The target is a putative pterin-4-alpha-carbinolamine dehydratase from Verrucomicrobiota: MACLAPITNGMIDSMTNTDAVSPSELAGFLETCSGWSQKESEICRTFQFQTFLKAIDFVQAVARVAEEAGHHPDISVHYNKVTLSLMTHSKGCLTTADFEVARRLNELVS

The starting binder is a nanobody: QVQLVETGGGLVQPGGSLRLSCTASGFTGYIYKETWYRQAPGKQRELVAVIRILLDTPNYTDSVRGRFTISRDNTKNMVYLQMNSLKPEDTAVYYCNVNNTKSWGQGTQVTVSS

Computed backbone of the complex, before any changes:
């Protein structure tokens, strides 16, 4: 919200617009980083595994990536499906940090 | 610093079998991918087999599919490449890797010769 334009953002001058990804950067990311899609101000991907235990193993691997990066997704587990959602909450928008983490998370299943 | 040690190579006749072993030590992250590569004299290193740990689905280059099997022992943190029906064109130095690190072991020589 704070990085995206306008409606709740009467504070545009207080935000670092240089941190927000542009629409063209987001489009490029969605085209090249498989499985991720935009949902409002977030990027999301659902990963599916053969078993619940493999899904939990994946969550543990995600946690290690997030801790190393200092940047953490929302994690939702539904049996053998894990949905990850990323945005930069401190900025209220997507930043390149979200893209870098998403690429690293894709490596876990590449 | 990750250290990779490959063993099990040797001289074998065409149609023979070998089992290669790989030990990775000094690795502190999550291992999500394990691979075998090979490099014949004068050629570039090429992928032979890969296993993606979370997907539990191995994949192979076409020339070895059906003859080679990648596997791992979770309790010993070891990776194996079972090579059956060996052919002269399988002659190479074989290398393992984890997570596509830039660190490489010495490799193990496989020679298939009549």

The site is mostly helical. On the target, Lys54, Asp57, Phe58, Ala61 and Arg64 lie along one helix and Glu107, Leu108 and Val109 on another, with Phe49, Gln50 and the terminal Ser110 in loops alongside. The nanobody meets this surface with Tyr30 and Tyr32 from CDR1 and residues 52 to 55 from CDR2, numbered sequentially along the chain rather than by an antibody scheme. Every structure and effect here is predicted, and none is measured. Each step makes substitutions in the parent, meaning the best design so far.

We begin with Tyr30Asp + Ile53Asp, and with these in place predicted binding is far weaker than for the parent. The binder's Tyr30 rests on target Ala61, while Ile53 hydrogen-bonds through its backbone to target Lys54. The variant has no reliable pose. Two new carboxylates near target Asp57 could be costly, but we cannot separate their effects.

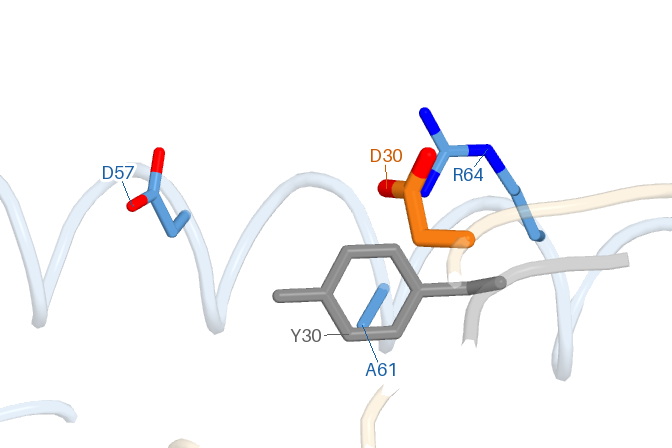
Tyr30Asp laid onto the parent's pose near target Asp57, Ala61 and Arg64, with the old side chain gray, the new one orange and target residues blue. These views use one predicted model apiece and draw its polar contacts as dashes; only those that persist from model to model count as bonds in the text.

In silico, Tyr32Leu + Ile53Val should lower affinity sharply. The binder's Tyr32 lies against target Glu107 and Leu108 and hydrogen-bonds to the glutamate. Leucine offers neither the ring nor the hydroxyl, which may be why the complex becomes uncertain, although the shortening at position 53 could contribute.

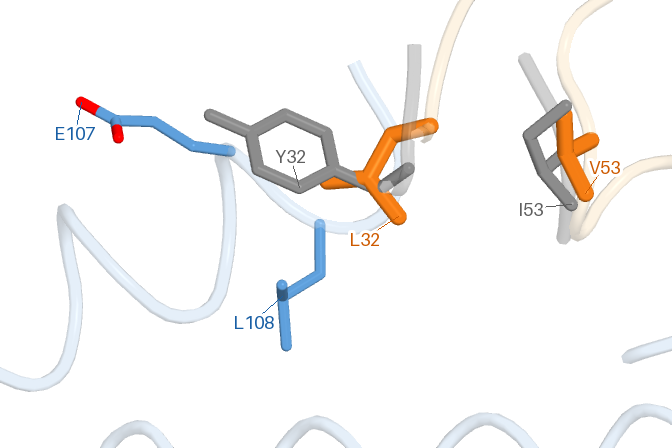
Tyr32Leu + Ile53Val, shown with target Glu107 and Leu108.

The Tyr32Gln + Leu55Asn variant's predicted affinity falls a long way. In the parent, Leu55 of CDR2 packs against target Phe49 and Val109. Both substitutions put polar amides where there was nonpolar packing, a plausible reason that no convincing binding mode emerges.

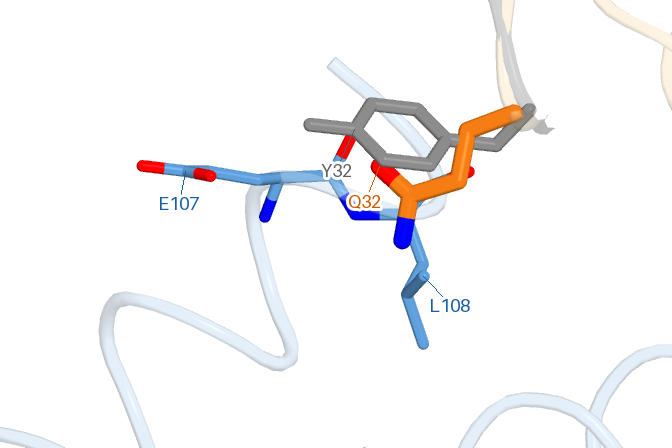
Tyr32Gln laid onto the parent's pose beside target Glu107 and Leu108.

Against the parent, Tyr32Trp + Leu54Ile is predicted to be much weaker. The binder's Leu54 sits among target Asp57, Phe58 and Leu108. Both positions remain hydrophobic, yet the binder cannot be placed with confidence. Shape probably matters, since tryptophan is bulkier than tyrosine and isoleucine branches closer to the backbone than leucine.

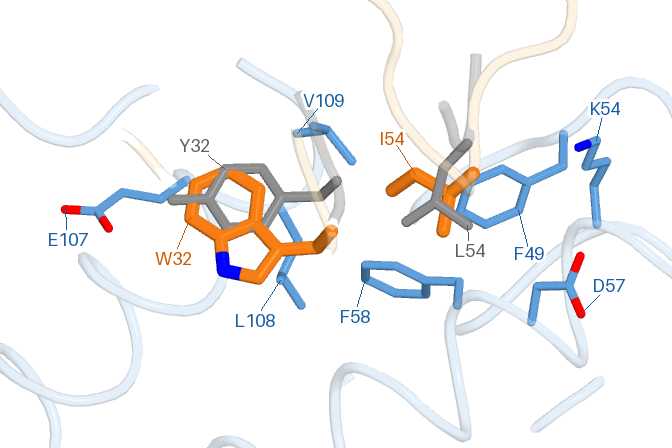
Leu54Ile + Tyr32Trp, with target residues including Asp57, Phe58, Glu107 and Leu108.

Here is what Lys33Arg + Leu54Phe does: it raises predicted affinity. The binder's Phe54 keeps the leucine's contacts and also reaches target Phe49 and Ala61, while Arg33 only grazes target Ser110, as the lysine did. The contacts suggest that the ring fills this hydrophobic patch more completely, though neither substitution is tested alone. Both carry forward in the new parent.

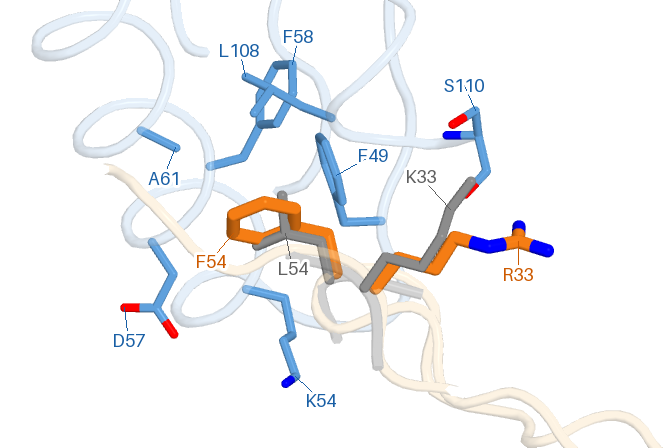
Leu54Phe + Lys33Arg, with target residues including Phe49, Phe58, Ala61, Leu108 and Ser110.

With Arg33Asn + Phe54Asn in place, modelled binding is far weaker than for the parent. Arg33 has little contact to lose, whereas the binder's Phe54 covers the middle of the site. A small amide seems a poor partner for target Phe49, Phe58 and Leu108, and the variant finds no dependable pose.

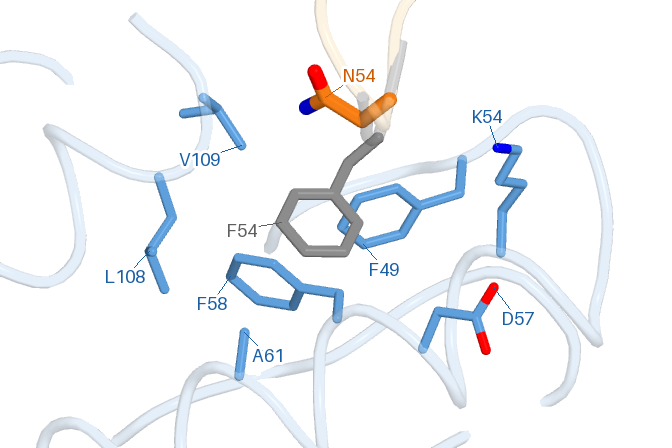
Phe54Asn laid onto the parent's pose, with target residues including Phe49, Phe58 and Leu108.

Arg33Gly + Asp56Glu should, by calculation, reduce affinity substantially. Asp56 in the parent's CDR2 lies against target Gln50 and Lys54. Glutamate keeps the charge but holds it farther out, and glycine may loosen CDR1. Either could matter, but the variant's placement is too uncertain to tell us.

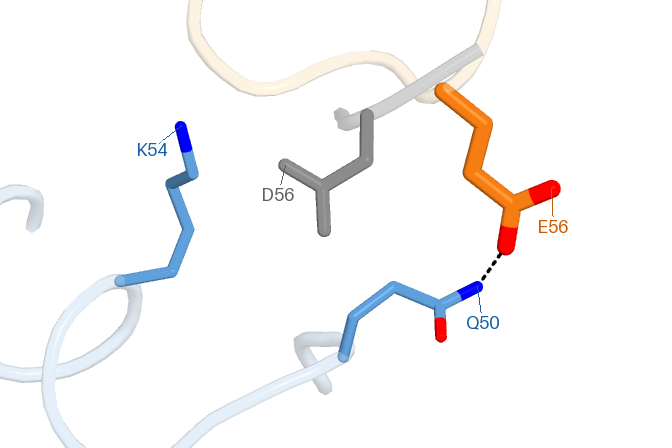
Asp56Glu, shown with target Gln50 and Lys54.

The computed affinity of the Tyr30Arg + Ile53Gln variant drops steeply. The parent's Tyr30 now packs on target Arg64 as well as Ala61, so an arginine here would bring like charges together. Glutamine could in principle preserve the backbone bond from position 53 to target Lys54, but there is no trustworthy pose in which to check.

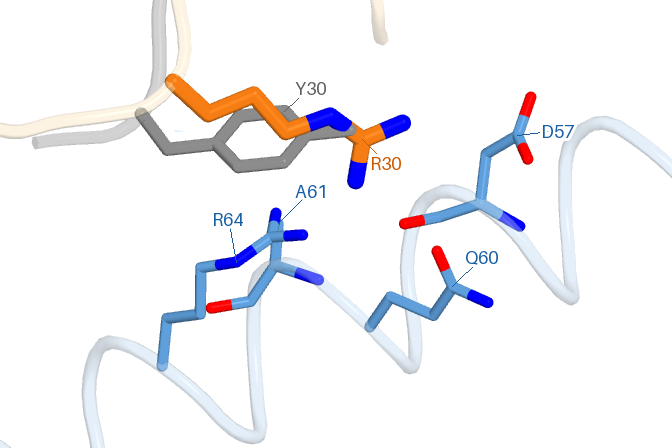
Tyr30Arg laid onto the parent's pose near target Asp57, Gln60, Ala61 and Arg64.

Compared with the parent, Arg33Asn + Ile53Gln is predicted to be weaker. The binder's Gln53 retains the backbone bond to target Lys54, and Asn33 gains a hydrogen bond to the backbone of target Ser110, so the contacts do not explain the decline. Since both residues allow a defined complex here, their earlier partners, Asn54 and Arg30, look like the more disruptive changes.

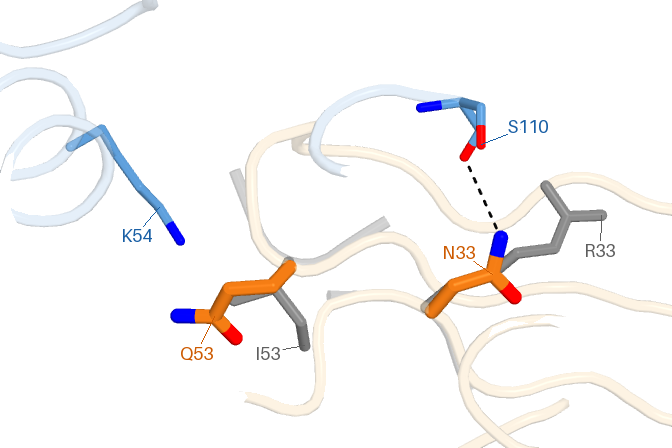
Ile53Gln + Arg33Asn, shown with target Lys54 and Ser110.

As for Phe54Leu + Leu55Arg, the pair greatly lowers predicted affinity. It gives up the ring at binder position 54 and puts a charge at 55, where this parent's leucine just brushes target Val109. No clear pose results. The starting design had one with Leu54, so I suspect the arginine is poorly suited to these nonpolar surroundings.

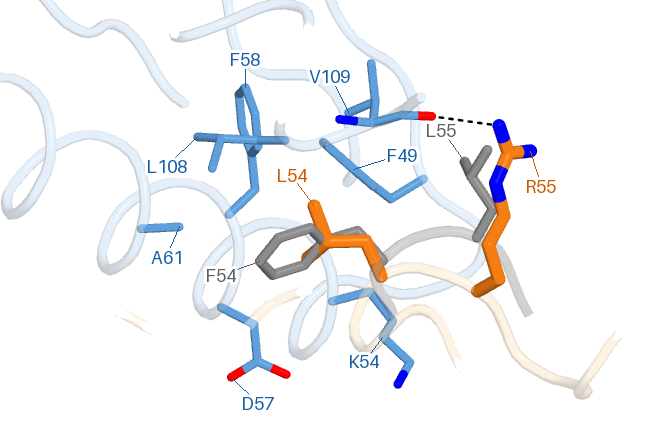
Phe54Leu + Leu55Arg, with target residues including Phe49, Phe58, Leu108 and Val109.

With Tyr32Arg + Arg33Leu, binding is expected to be weaker than for the parent. The binder's Arg32 still packs on target Glu107 and Leu108, and it hydrogen-bonds to the backbones of Glu107 and Ser110, with a further bond to that serine. Leu33, like the arginine before it, hardly meets Ser110. The extra bonds bring no net gain, perhaps because burying a flexible, charged side chain has its own cost.

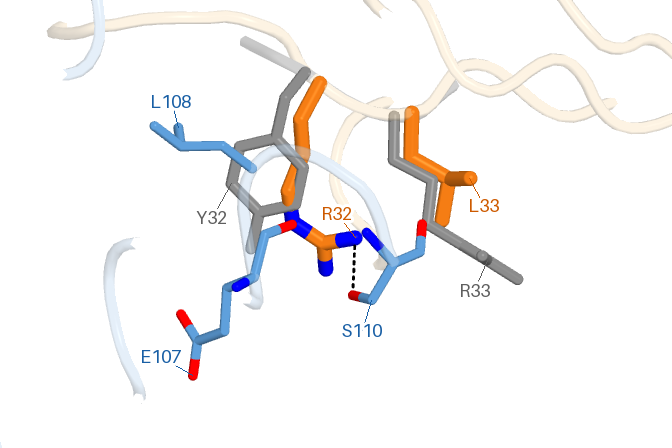
Tyr32Arg + Arg33Leu, shown with target Glu107, Leu108 and Ser110.

In silico, Tyr32Leu + Asp56Gln should weaken binding severely. The binder gives up both the ring against target Glu107 and Leu108 and the negative charge beside target Lys54, and its position becomes ill defined. Leu32 has now fared poorly with two different partners, which suggests, without isolating it, that it is a poor replacement.

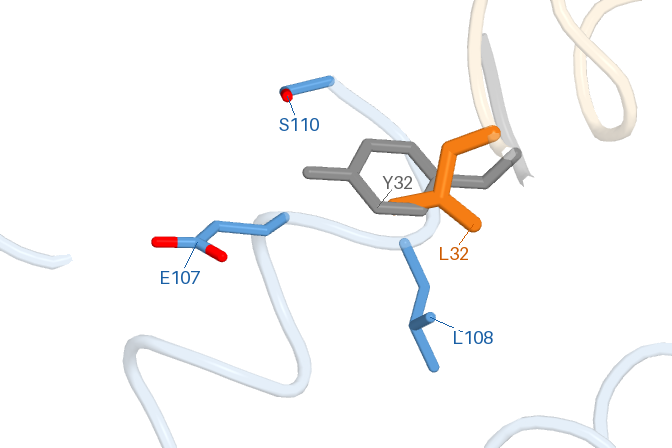
Tyr32Leu, shown with target Glu107, Leu108 and Ser110.

The Tyr30Ile + Asn100Arg variant's predicted affinity increases. The binder's Ile30 keeps the contacts with target Ala61 and Arg64 and adds Leu108. In CDR3, where Asn100 made no lasting contact, Arg100 hydrogen-bonds to target Ser110. Closer nonpolar packing and the longer reach of arginine may both help, evidently enough to offset the binder's Phe54 losing touch with target Phe49. This becomes the parent.

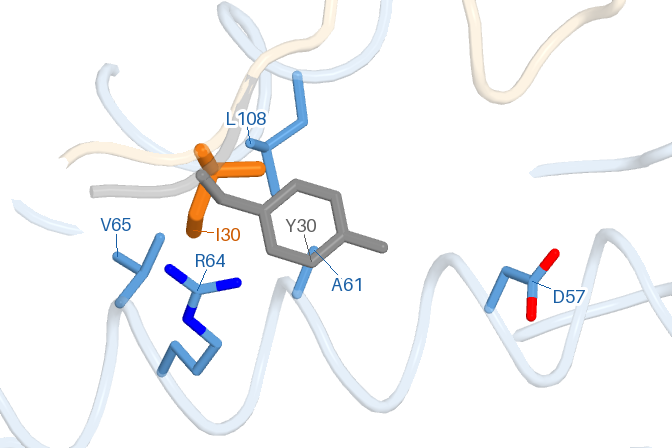
Tyr30Ile, with target residues including Ala61, Arg64 and Leu108.

Set against that parent, Arg52Trp + Arg100Tyr is predicted to be far weaker. In CDR2, Trp52 extends the arginine's packing on target Ser110 to Val109, but the binder's Tyr100 scarcely reaches the serine and loses the hydrogen bond. The binder also loses Ile30's contact with target Leu108 and a bond that Arg33 makes to the Ser110 backbone in this parent. The end of the target chain seems to prefer polar donors to added aromatic bulk.

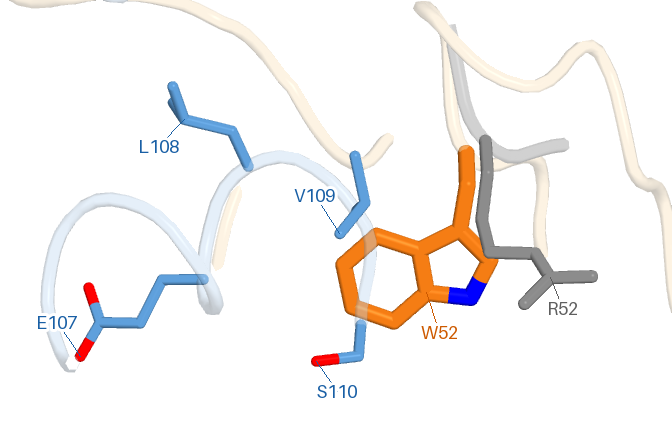
Arg52Trp, shown with target Glu107, Leu108, Val109 and Ser110.

Ile30Val + Arg33Pro lowers predicted affinity by a wide margin. Valine shortens the binder side chain that spans target Ala61, Arg64 and Leu108. Proline cannot donate a hydrogen bond to the target's Ser110 backbone and may distort CDR1, which seems the larger disturbance, though the modelled complex is too doubtful to confirm it.

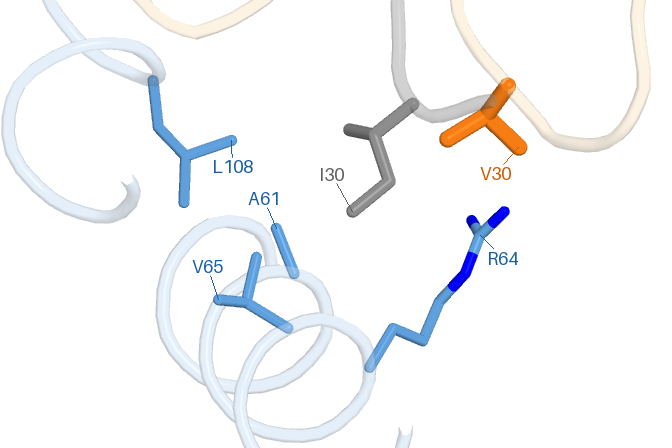
Ile30Val laid onto the parent's pose near target Ala61, Arg64, Val65 and Leu108.

With Phe54Val + Lys102Ser in place, computed binding is much weaker than for the parent. Position 102 in CDR3 has no persistent target contact either way. The binder's Val54 keeps target Asp57 and Phe58 but trades Ala61 and Leu108 for Phe49 and Val109, and the whole nanobody shifts. Its Ile30 leaves target Leu108 and picks up Gln60, Tyr32 moves off Glu107 and meets Ala61 and Arg64, and Arg33 loses its bond to Ser110. I read this as the phenylalanine helping to hold both loops in register.

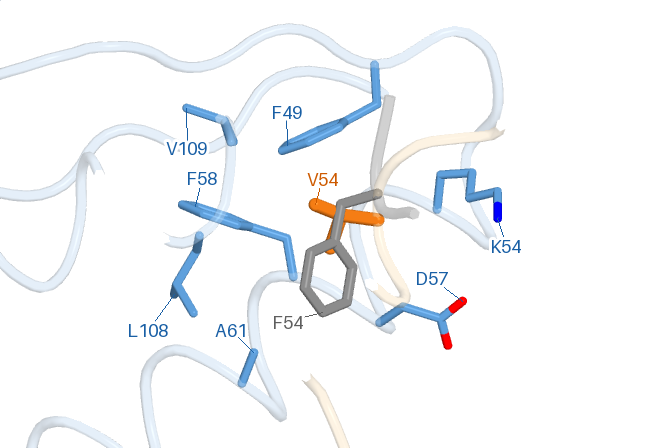
Phe54Val, with target residues including Phe49, Phe58, Ala61, Leu108 and Val109.

Tyr32Asn + Leu55Val should, in the model, cut affinity heavily. The binder's Asn32 still touches target Leu108 but swaps packing on Glu107 for a hydrogen bond to its backbone. Val55 keeps target Val109 and loses Phe49. Although the binder's Asp56 gains contact with target Gln50, the bonds from Ile53 to target Lys54 and from Arg100 to target Ser110 disappear. The smaller side chains apparently seat the binder less well.

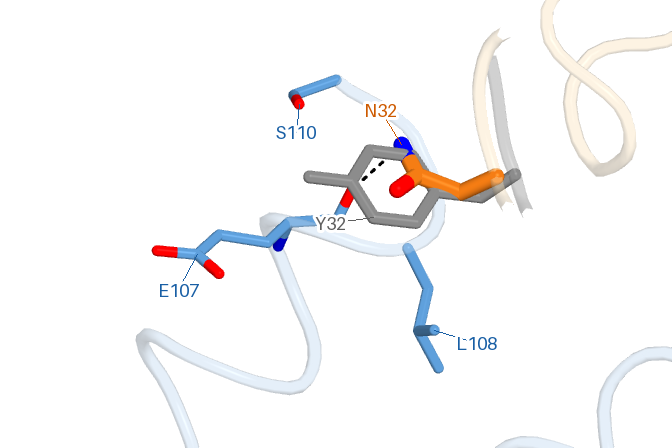
Tyr32Asn, shown with target Glu107, Leu108 and Ser110.

The Tyr32Gly + Arg33Lys variant's expected affinity decreases markedly. Glycine removes the binder side chain covering target Glu107 and Leu108, and lysine may not reproduce the arginine's bond to the Ser110 backbone. No credible pose remains. Lys33 was compatible with one in the starting design, so the missing ring is the likelier cause.

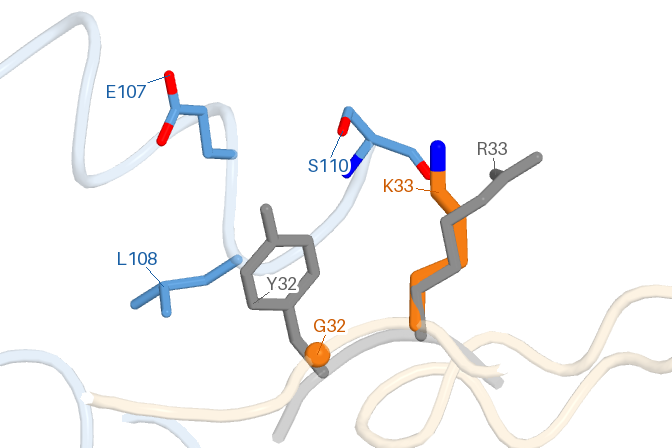
Tyr32Gly + Arg33Lys, shown with target Glu107, Leu108 and Ser110.

Relative to the parent, Pro58Thr + Lys102Asp is predicted to be stronger. Neither binder position, in CDR2 and CDR3 respectively, makes sustained contact with the target before or after. Instead, the binder's Phe54 regains target Phe49, and the backbones of Leu55 and Asp56 form hydrogen bonds to target Gln50. Removing the proline may let CDR2 settle closer, but the charge reversal could also contribute. Both substitutions are kept.

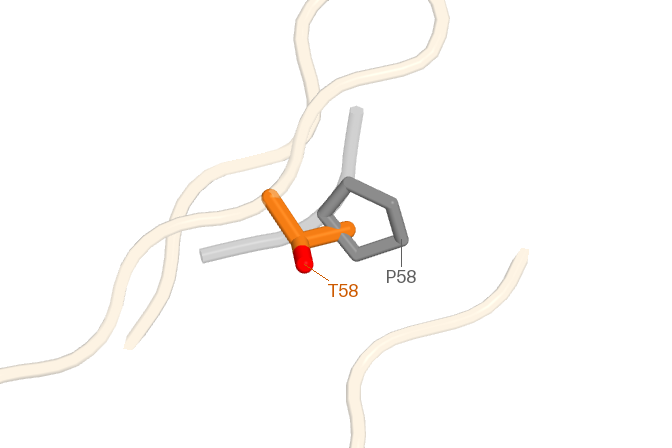
Pro58Thr, with no target residue near enough to be drawn.

That variant is the best of the run, carrying Tyr30Ile + Lys33Arg + Leu54Phe + Pro58Thr + Asn100Arg + Lys102Asp. It has a confidently modelled interface and is predicted to bind far better than the starting nanobody.

Its sequence is: QVQLVETGGGLVQPGGSLRLSCTASGFTGIIYRETWYRQAPGKQRELVAVIRIFLDTTNYTDSVRGRFTISRDNTKNMVYLQMNSLKPEDTAVYYCNVNRTDSWGQGTQVTVSS

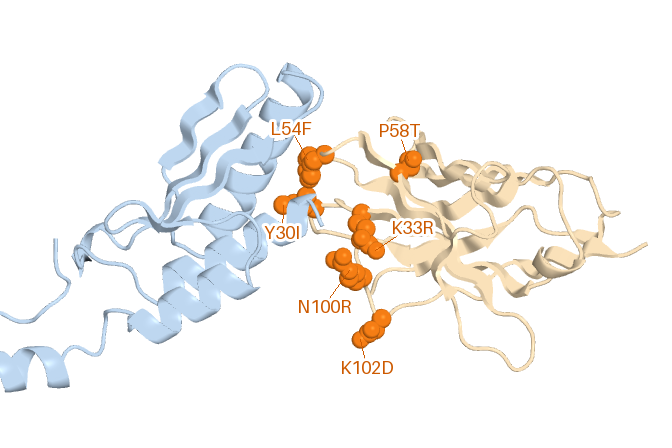
The final complex, with the target pale blue, the binder pale orange and side chains that differ from the start as orange spheres.

What the predictions favor against this target is a well-fitted hydrophobic center with polar contacts at its edges, bearing in mind that all substitutions came in pairs. The center takes phenylalanine at binder position 54, against target Phe49, Asp57, Phe58, Ala61 and Leu108. Around it go Ile30 on target Ala61, Arg64 and Leu108, Tyr32 on target Glu107 and Leu108, and Leu55 on target Phe49 and Val109. At one edge, arginines at binder positions 33 and 100 hydrogen-bond to target Ser110 while Arg52 packs against it. At the other, the CDR2 backbone at 53, 55 and 56 bonds to target Lys54 and Gln50, and the binder's Asp56 forms a salt bridge with that lysine. Thr58 and Asp102 on the binder appear to help indirectly, as a pair.

The predictions disfavor charge at binder position 30, smaller or polar side chains at 54 and 55, and aromatic bulk at 52 and 100 together. Every variant that replaces Tyr32, Ile53 or Asp56 also fares worse, and new hydrogen bonds do not appear to make up for losing the tyrosine's fit.